Designing a nanobody against a Rubrivirga nucleotidyltransferase domain protein

The target is a nucleotidyltransferase domain-containing protein from Rubrivirga. The site spans several strands, their neighbouring helices and a connecting loop.

Target sequence: MSTHADPAEDPLVRPLVAQIVAEFDPLRVVLFGSRAAGTARPDSDVDLLVVMPDGTPRRRAMVEIGARLPRPGVGIDLLVTTPAVLAQHGDNPGLVYREILRTGRTLYDAKAAPLLARAVL

Starting nanobody sequence: DVQLVESGGGLVQAGGSLRVSCAASGRTSSISAMGWFRQAPGKEREFVAAIDWDFGVTYYADSVKGRFTISRDSAKNTVYLQMNSLKPEDTAVYYCAAQRVSGGNNIDRQESYNYWGQGTQVTVSS

Modelled complex:
Amino acid sequence: MSTHADPAEDPLVRPLVAQIVAEFDPLRVVLFGSRAAGTARPDSDVDLLVVMPDGTPRRRAMVEIGARLPRPGVGIDLLVTTPAVLAQHGDNPGLVYREILRTGRTLYDAKAAPLLARAVL
Amino acid sequence: DVQLVESGGGLVQAGGSLRVSCAASGRTSSISAMGWFRQAPGKEREFVAAIDWDFGVTYYADSVKGRFTISRDSAKNTVYLQMNSLKPEDTAVYYCAAQRVSGGNNIDRQESYNYWGQGTQVTVSS
């Protein structure tokens, strides 16, 4: 059993990211917290920040995404932000999300997805 | 695969301003962030500034905050560093760097950057 698995290939994390991408078409999905830092225990939560397009009702999106995720046997900590919130200065939610982007591990970026793969969806 | 070319370095008096540029070419669609690092003689390379390419979020080292501004022109795949109120301590070779999507951790750490330019010298005289 590999002890150095890529977080993107983690069987606890990979299905969550795949579901979010398939159903909600986010701009980016970022792993944060102990699993991104490499300090997680097996029962640690999966901490995800989802960047959705501007105009997305963030609290509603959090509820909807959370309701659709498979249950991985650990807790899921889900945050949703938008580019407009990230642009805000002095706003506590904006500061928290910008720090997550700085230190976290990006698991999905819509810009990197092949155009042909998107067209098949 | 991605090539980075810096320009705009030079000699400037303390208190002056200078703008350096970095143009990216090649497989630029894989870039998630671009930034600037600098290395003075006899010192370790250190972080200066970075910008998240898609969202325009900027980050600065404490030593340059308020004096330097990073910006981007996404149509030209170019990042700029406007350096104001320059000090002799800012004298260094300035390196442009780019981070690919799969390595987007720790935007202020050089180990997270996949592509590097050749560097451009900035010299601030007293």

All structures and outcomes here are predictions from a structural model, unverified by experiment. Numbering runs sequentially along each chain, without an antibody scheme.

At the start, the binder's CDR2 loop sets Phe55 against target Leu27, Arg28, Val51, Pro83 and Leu86. CDR1 reaches target Lys111, and CDR3 runs past target Arg102 and Arg105. Every mutation is in the binder, and each mutant is built on and compared with the baseline, the best design so far.

Q: Do tyrosine in place of Asp52, glutamine in place of Tyr59 and tyrosine in place of Asn106 undermine what the baseline does well?

A: Yes, predicted binding suffers badly, and the baseline stays. In CDR2, Asp52 forms a salt bridge with target Arg28, and Tyr59 lies against target Arg102. Losing that charge and ring may be costly, but the mutant cannot be placed reliably.

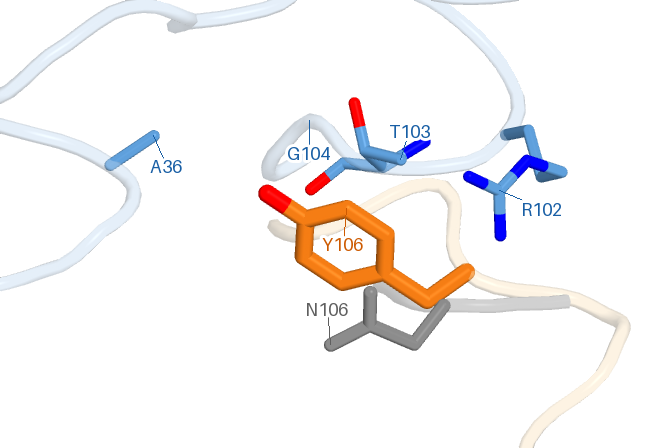
Tyrosine (orange) in place of Asn106 (gray), overlaid on the baseline pose, with target Ala36, Arg102, Thr103 and Gly104 (blue). Here and below, any dashes link polar atoms that lie close in one sampled model; the discussion ignores those that don't recur across predictions.

Q: Do serine in place of Asn106, glycine in place of Ile107 and asparagine in place of Asp108 reduce affinity?

A: Yes, predicted affinity falls sharply. The baseline's CDR3 holds target Arg102 through Ile107's backbone bond and packing, and through Asp108's charge. No dependable pose emerges, plausibly because glycine offers no side chain and asparagine no charge.

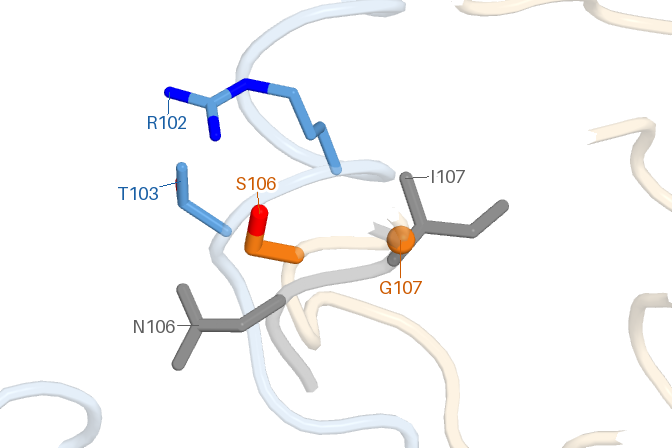
Serine in place of Asn106 and glycine in place of Ile107, overlaid on the baseline pose beside target Arg102 and Thr103.

Q: Is isoleucine in place of Asn105, with glycine in place of Asn106, a gain-of-affinity change?

A: No, modelled affinity is much lower. Asn105 rests on target Gly104 and Arg105, while Asn106 only grazes the surface. Glycine may loosen CDR3, though the new contacts are too uncertain to tell.

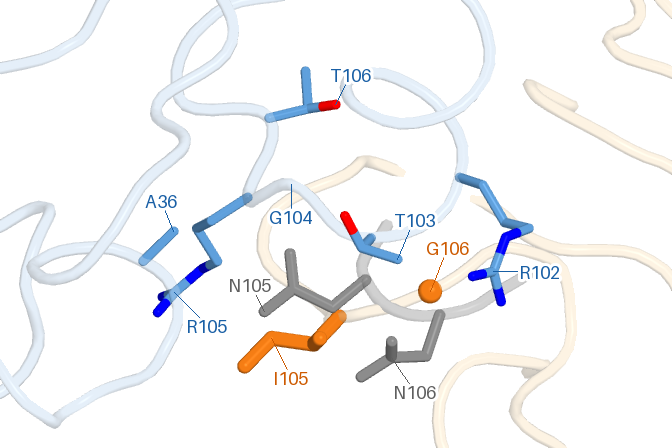
Isoleucine in place of Asn105 and glycine in place of Asn106, with target Ala36 and Arg102 through Thr106.

Q: What should we expect from serine in place of Asp52, lysine in place of Ser102 and serine in place of Asn105?

A: Binding is predicted to be greatly impaired, with no settled pose. Serine cannot reproduce Asp52's salt bridge to target Arg28, and lysine brings positive charge toward an arginine-rich surface. Either could contribute.

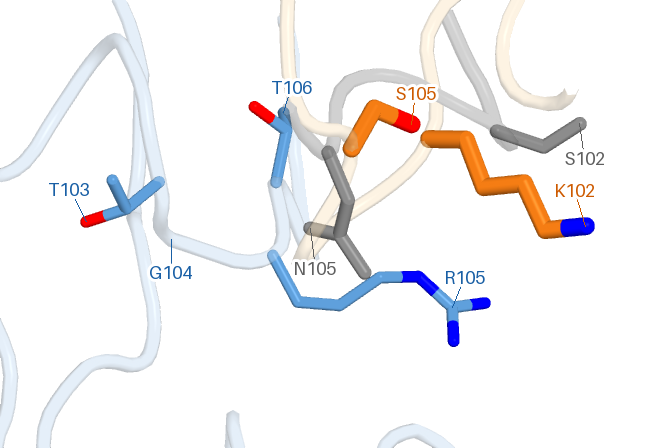
Serine in place of Asn105 and lysine in place of Ser102, overlaid on the baseline pose beside target Thr103 through Thr106.

Q: Is it correct that proline in place of Ser32, with glycine in place of Ser102, outperforms the baseline?

A: Yes, it is predicted to bind better, and it becomes the baseline. In CDR1, Ser32 only brushes target Lys111, whereas proline sits against target Thr106. In CDR3, Ser102 has no steady partner, whereas glycine hydrogen-bonds to that same threonine, backbone to backbone. Binder Gly103 and Asn105 gain bonds to target Arg105 and Ala36 respectively, although binder Val101 leaves target Ala112. Glycine's flexibility may let the loop approach the strand while proline steadies CDR1, but their contributions cannot be separated.

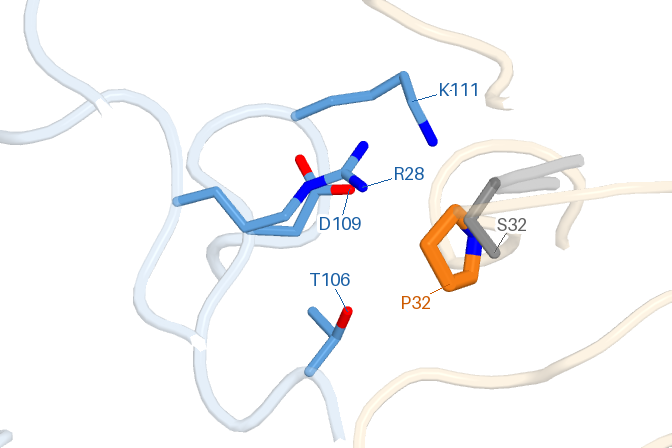
Proline in place of Ser32, with target Arg28, Thr106, Asp109 and Lys111.

Q: Do leucine in place of Ser30, arginine in place of Pro32 and isoleucine in place of Phe55 undermine the baseline's strengths?

A: Yes, severely in the prediction, which yields no trustworthy pose. Isoleucine may fill the largely hydrophobic patch under Phe55 less well than a broad ring, and arginine replaces the compact proline touching target Thr106.

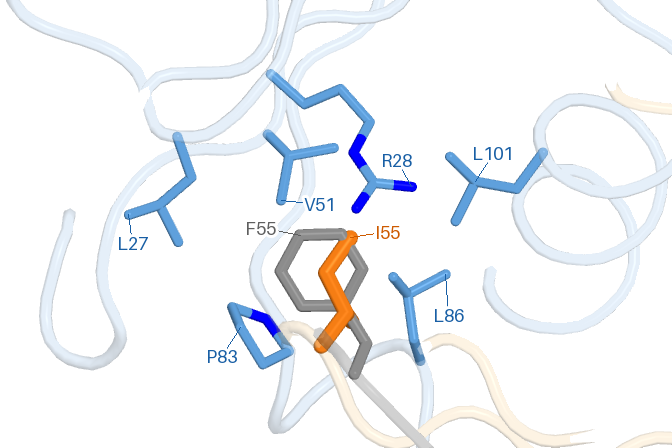
Isoleucine in place of Phe55, with target Leu27, Arg28, Val51, Pro83 and Leu86.

Q: Does aspartate in place of both Pro32 and Gly102 lower affinity?

A: Yes, computed affinity drops steeply. Both baseline residues meet target Thr106, and the mutant's placement is unresolved. Despite the site's many positive charges, acids may fit poorly where the chains come so close.

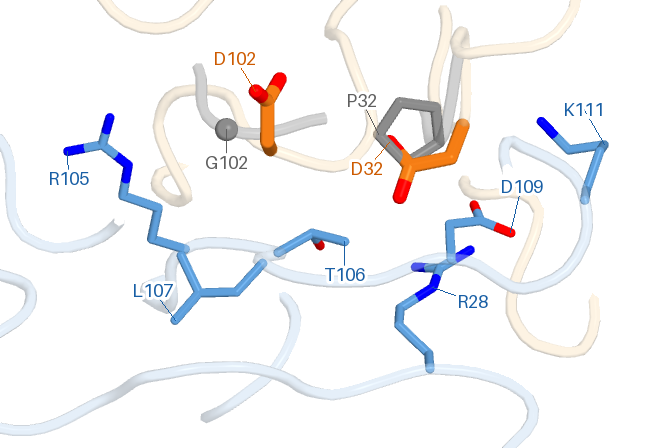
Aspartate in place of Pro32 and Gly102, overlaid on the baseline pose near target Arg28, Arg105, Thr106 and Asp109.

Q: Does affinity gain from aspartate in place of Gly102 and arginine in place of Gly103?

A: No, predicted affinity is far lower. The glycine backbones bond to target Thr106 and Arg105, whereas their replacements merely skim Arg105. Bonds from binder Ile31 to target Lys111 and binder Asn105 to target Ala36 also disappear, suggesting that the added side chains push CDR3 away and disturb the wider fit.

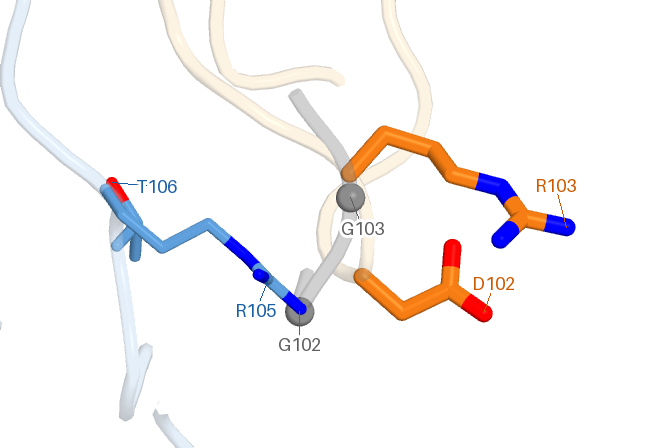
Aspartate in place of Gly102 and arginine in place of Gly103, with target Arg105 and Thr106.

Q: What is the expected outcome of valine in place of Thr58, methionine in place of Gly102 and serine in place of Asn106?

A: Much weaker binding is expected, and the pose is uncertain. Thr58 bonds to target Arg98 through its backbone, which valine could in principle preserve. Methionine crowding the approach to target Thr106 seems a likelier cause.

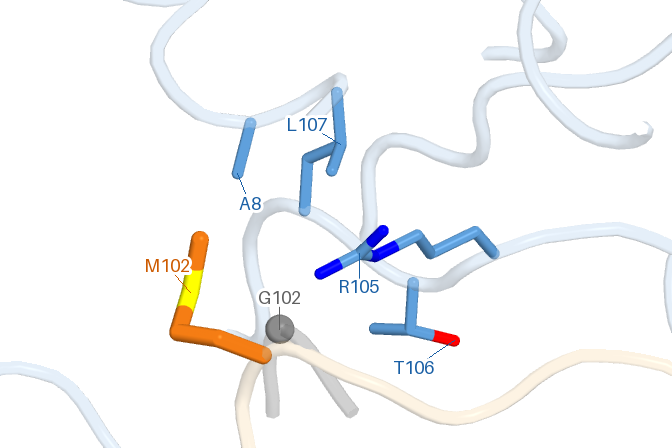
Methionine in place of Gly102, overlaid on the baseline pose near target Ala8, Arg105, Thr106 and Leu107.

Q: Can we say that threonine in place of Ser29, tyrosine in place of Asn105 and alanine in place of Asn106 outperform the baseline?

A: No, this mutant is predicted to underperform by a wide margin. Threonine loses Ser29's backbone bond to target Lys111. Tyrosine trades Asn105's bond to target Ala36 for packing against target Ala36, Ala37 and Thr103, and alanine gains a backbone bond with target Gly104. These mixed changes do not explain so large a decline.

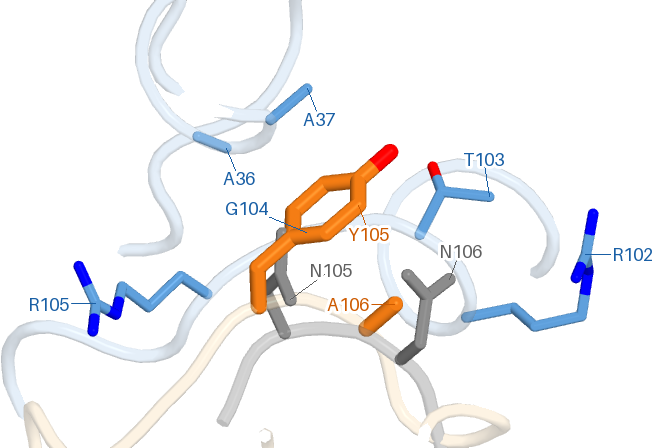
Tyrosine in place of Asn105 and alanine in place of Asn106, with target Ala36, Ala37, Thr103 and Gly104.

Q: Do valine in place of Ile31, proline in place of Gly102 and tryptophan in place of Asp108 undermine the existing fit?

A: Yes, modelled binding is far worse, with no credible pose. Proline lacks the amide hydrogen and flexibility that Gly102 may need to pair with target Thr106. Tryptophan also removes the acid that pairs with target Arg102.

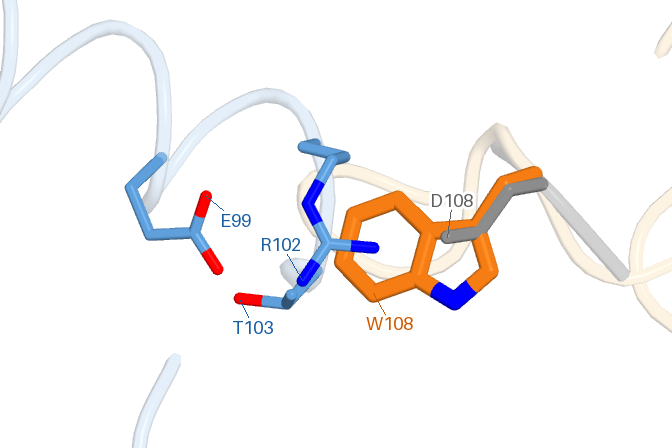
Tryptophan in place of Asp108, overlaid on the baseline pose beside target Glu99, Arg102 and Thr103.

Q: Is affinity reduced by glycine in place of Ser30, arginine in place of binder Gly104 and glycine in place of Ile107?

A: Yes, predicted affinity decreases greatly, and the new contacts cannot be assigned. The added arginine may repel nearby target Arg105, while Ile107's side chain is no longer there to cover target Arg102.

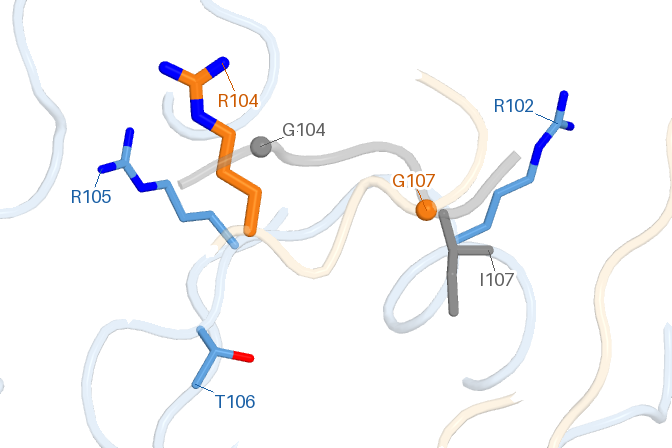
Arginine in place of binder Gly104 and glycine in place of Ile107, with target Arg102, Arg105 and Thr106.

Q: Are valine in place of Tyr59, proline in place of Gly103 and phenylalanine in place of Ile107 a gain-of-affinity combination?

A: No, computed affinity is much reduced, and no clear pose forms. Valine cannot supply Tyr59's hydrogen bond to the backbone of target Arg98, and proline may distort the loop where Gly103 meets target Arg105. Phenylalanine's share is unknown.

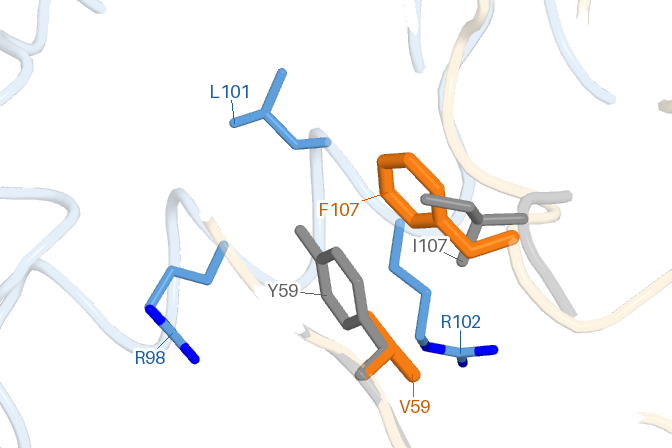
Valine in place of Tyr59 and phenylalanine in place of Ile107, overlaid on the baseline pose near target Arg98, Leu101 and Arg102.

Q: How should serine in place of Pro32, with tyrosine in place of Asn105, compare with the baseline?

A: Binding is predicted to be heavily impaired. Serine gives up proline's contact with target Thr106. Tyrosine leans on target Ala36, Ala37 and Arg105, bonding to the backbone of Ala37 instead of Ala36. The lost proline may matter, but both mutants carrying Tyr105 fare poorly, so its bulk is also suspect.

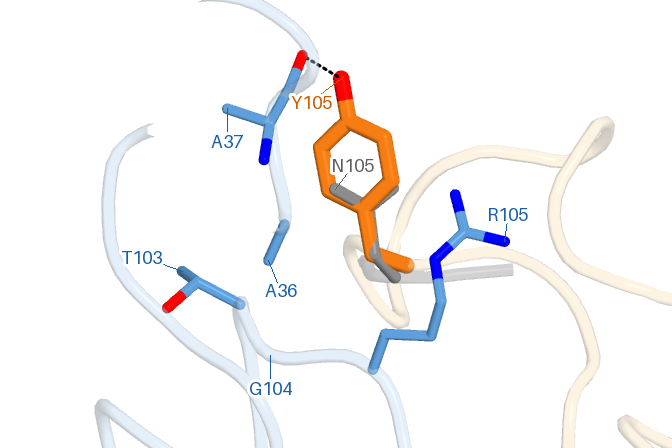
Tyrosine in place of Asn105, with target Ala36, Ala37 and Arg105.

Q: Is it correct that alanine in place of Ser29, proline in place of Asn105 and leucine in place of Ile107 outperform the baseline?

A: Yes, predicted binding improves, and all three mutations carry forward. Alanine keeps the backbone bond to target Lys111, and leucine keeps isoleucine's contacts with target Arg102. Proline rests against target Ala36 instead of bonding to it. Binder Asn106 gains a backbone bond with target Thr103, and a bond to target Arg105 shifts from binder Gly103 to binder Gly104. Proline may shape CDR3 for this pairing, though no mutant tests it alone.

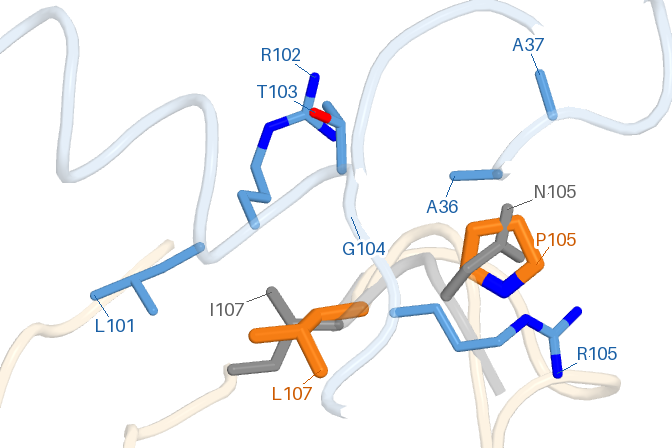
Proline in place of Asn105 and leucine in place of Ile107, with target Ala36, Arg102, Thr103 and Arg105.

Q: Do serine in place of Asp54, tryptophan in place of Tyr59 and asparagine in place of Gln99 undermine what the baseline does well?

A: No, they are predicted to build on it, and this mutant becomes the baseline. Tryptophan keeps tyrosine's bond to target Arg98 and contact with target Arg102, while its larger ring also reaches target Leu101. Serine surrenders Asp54's salt bridges to target Arg28 and Lys111, but may relieve repulsion from target Asp109. Binder position 99 makes no lasting contact either way. Target Arg105 now bonds to binder Gly103 instead of the flanking glycines.

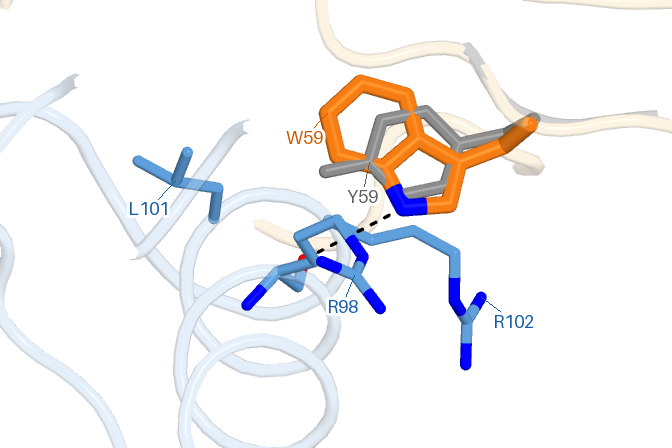
Tryptophan in place of Tyr59, with target Arg98, Leu101 and Arg102.

Q: Do isoleucine in place of Val57, tyrosine in place of Trp59 and isoleucine in place of binder Leu107 reduce affinity?

A: Yes, predicted affinity decreases, and the baseline stands. Ile57 adds target Leu86 to valine's contact with target Arg98, and Ile107 matches leucine's contacts. Tyrosine, however, no longer reaches target Leu101, and binder Asn106 loses a hydrogen bond to target Arg102. This supports a role for tryptophan without isolating it.

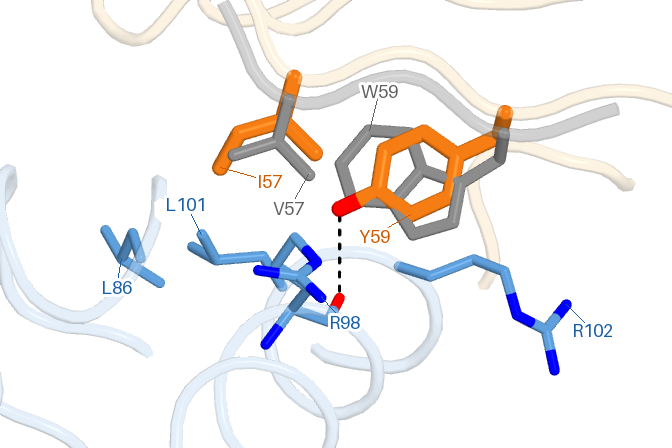
Tyrosine in place of Trp59 and isoleucine in place of Val57, with target Leu86, Arg98, Leu101 and Arg102.

The best design overall carries Ala29, Pro32, Ser54, Trp59, Asn99, Gly102, Pro105 and Leu107. It is predicted to bind far better than the starting nanobody, and its interface is modelled with confidence.

Final sequence: DVQLVESGGGLVQAGGSLRVSCAASGRTASIPAMGWFRQAPGKEREFVAAIDWSFGVTWYADSVKGRFTISRDSAKNTVYLQMNSLKPEDTAVYYCAANRVGGGPNLDRQESYNYWGQGTQVTVSS

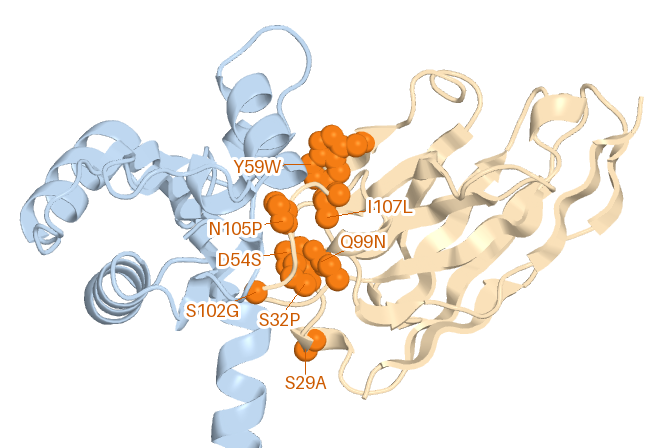
The final complex, with the target pale blue, the binder pale orange and the side chains that differ from the start as orange spheres.

In CDR2, the predictions favor aromatic side chains: Phe55 on the hydrophobic patch around target Leu27, Val51 and Leu86, and Trp59 across target Leu101 and Arg102, with Val57 against target Arg98. They also favor acids with specific partners, Asp52 for target Arg28 and Asp108 for target Arg102, while the acid at binder position 54 appears dispensable.

Elsewhere, the favored design relies heavily on backbone fit. Binder Gly102 and Gly103 lie along target Thr106 and Arg105, Pro105 meets target Ala36, Asn106 bonds with target Arg102 and Thr103, and an aliphatic side chain at binder position 107 covers target Arg102. In CDR1, compact Pro32 and Ala29 meet target Thr106 and Lys111.

The predictions disfavor bulk, charge or proline in the binder's glycine stretch from 102 to 104, added positive charges, tyrosine at binder position 105, and removal of the side chains that hold target Arg28 and Arg102. Because every mutant combines mutations, each of these preferences remains an inference.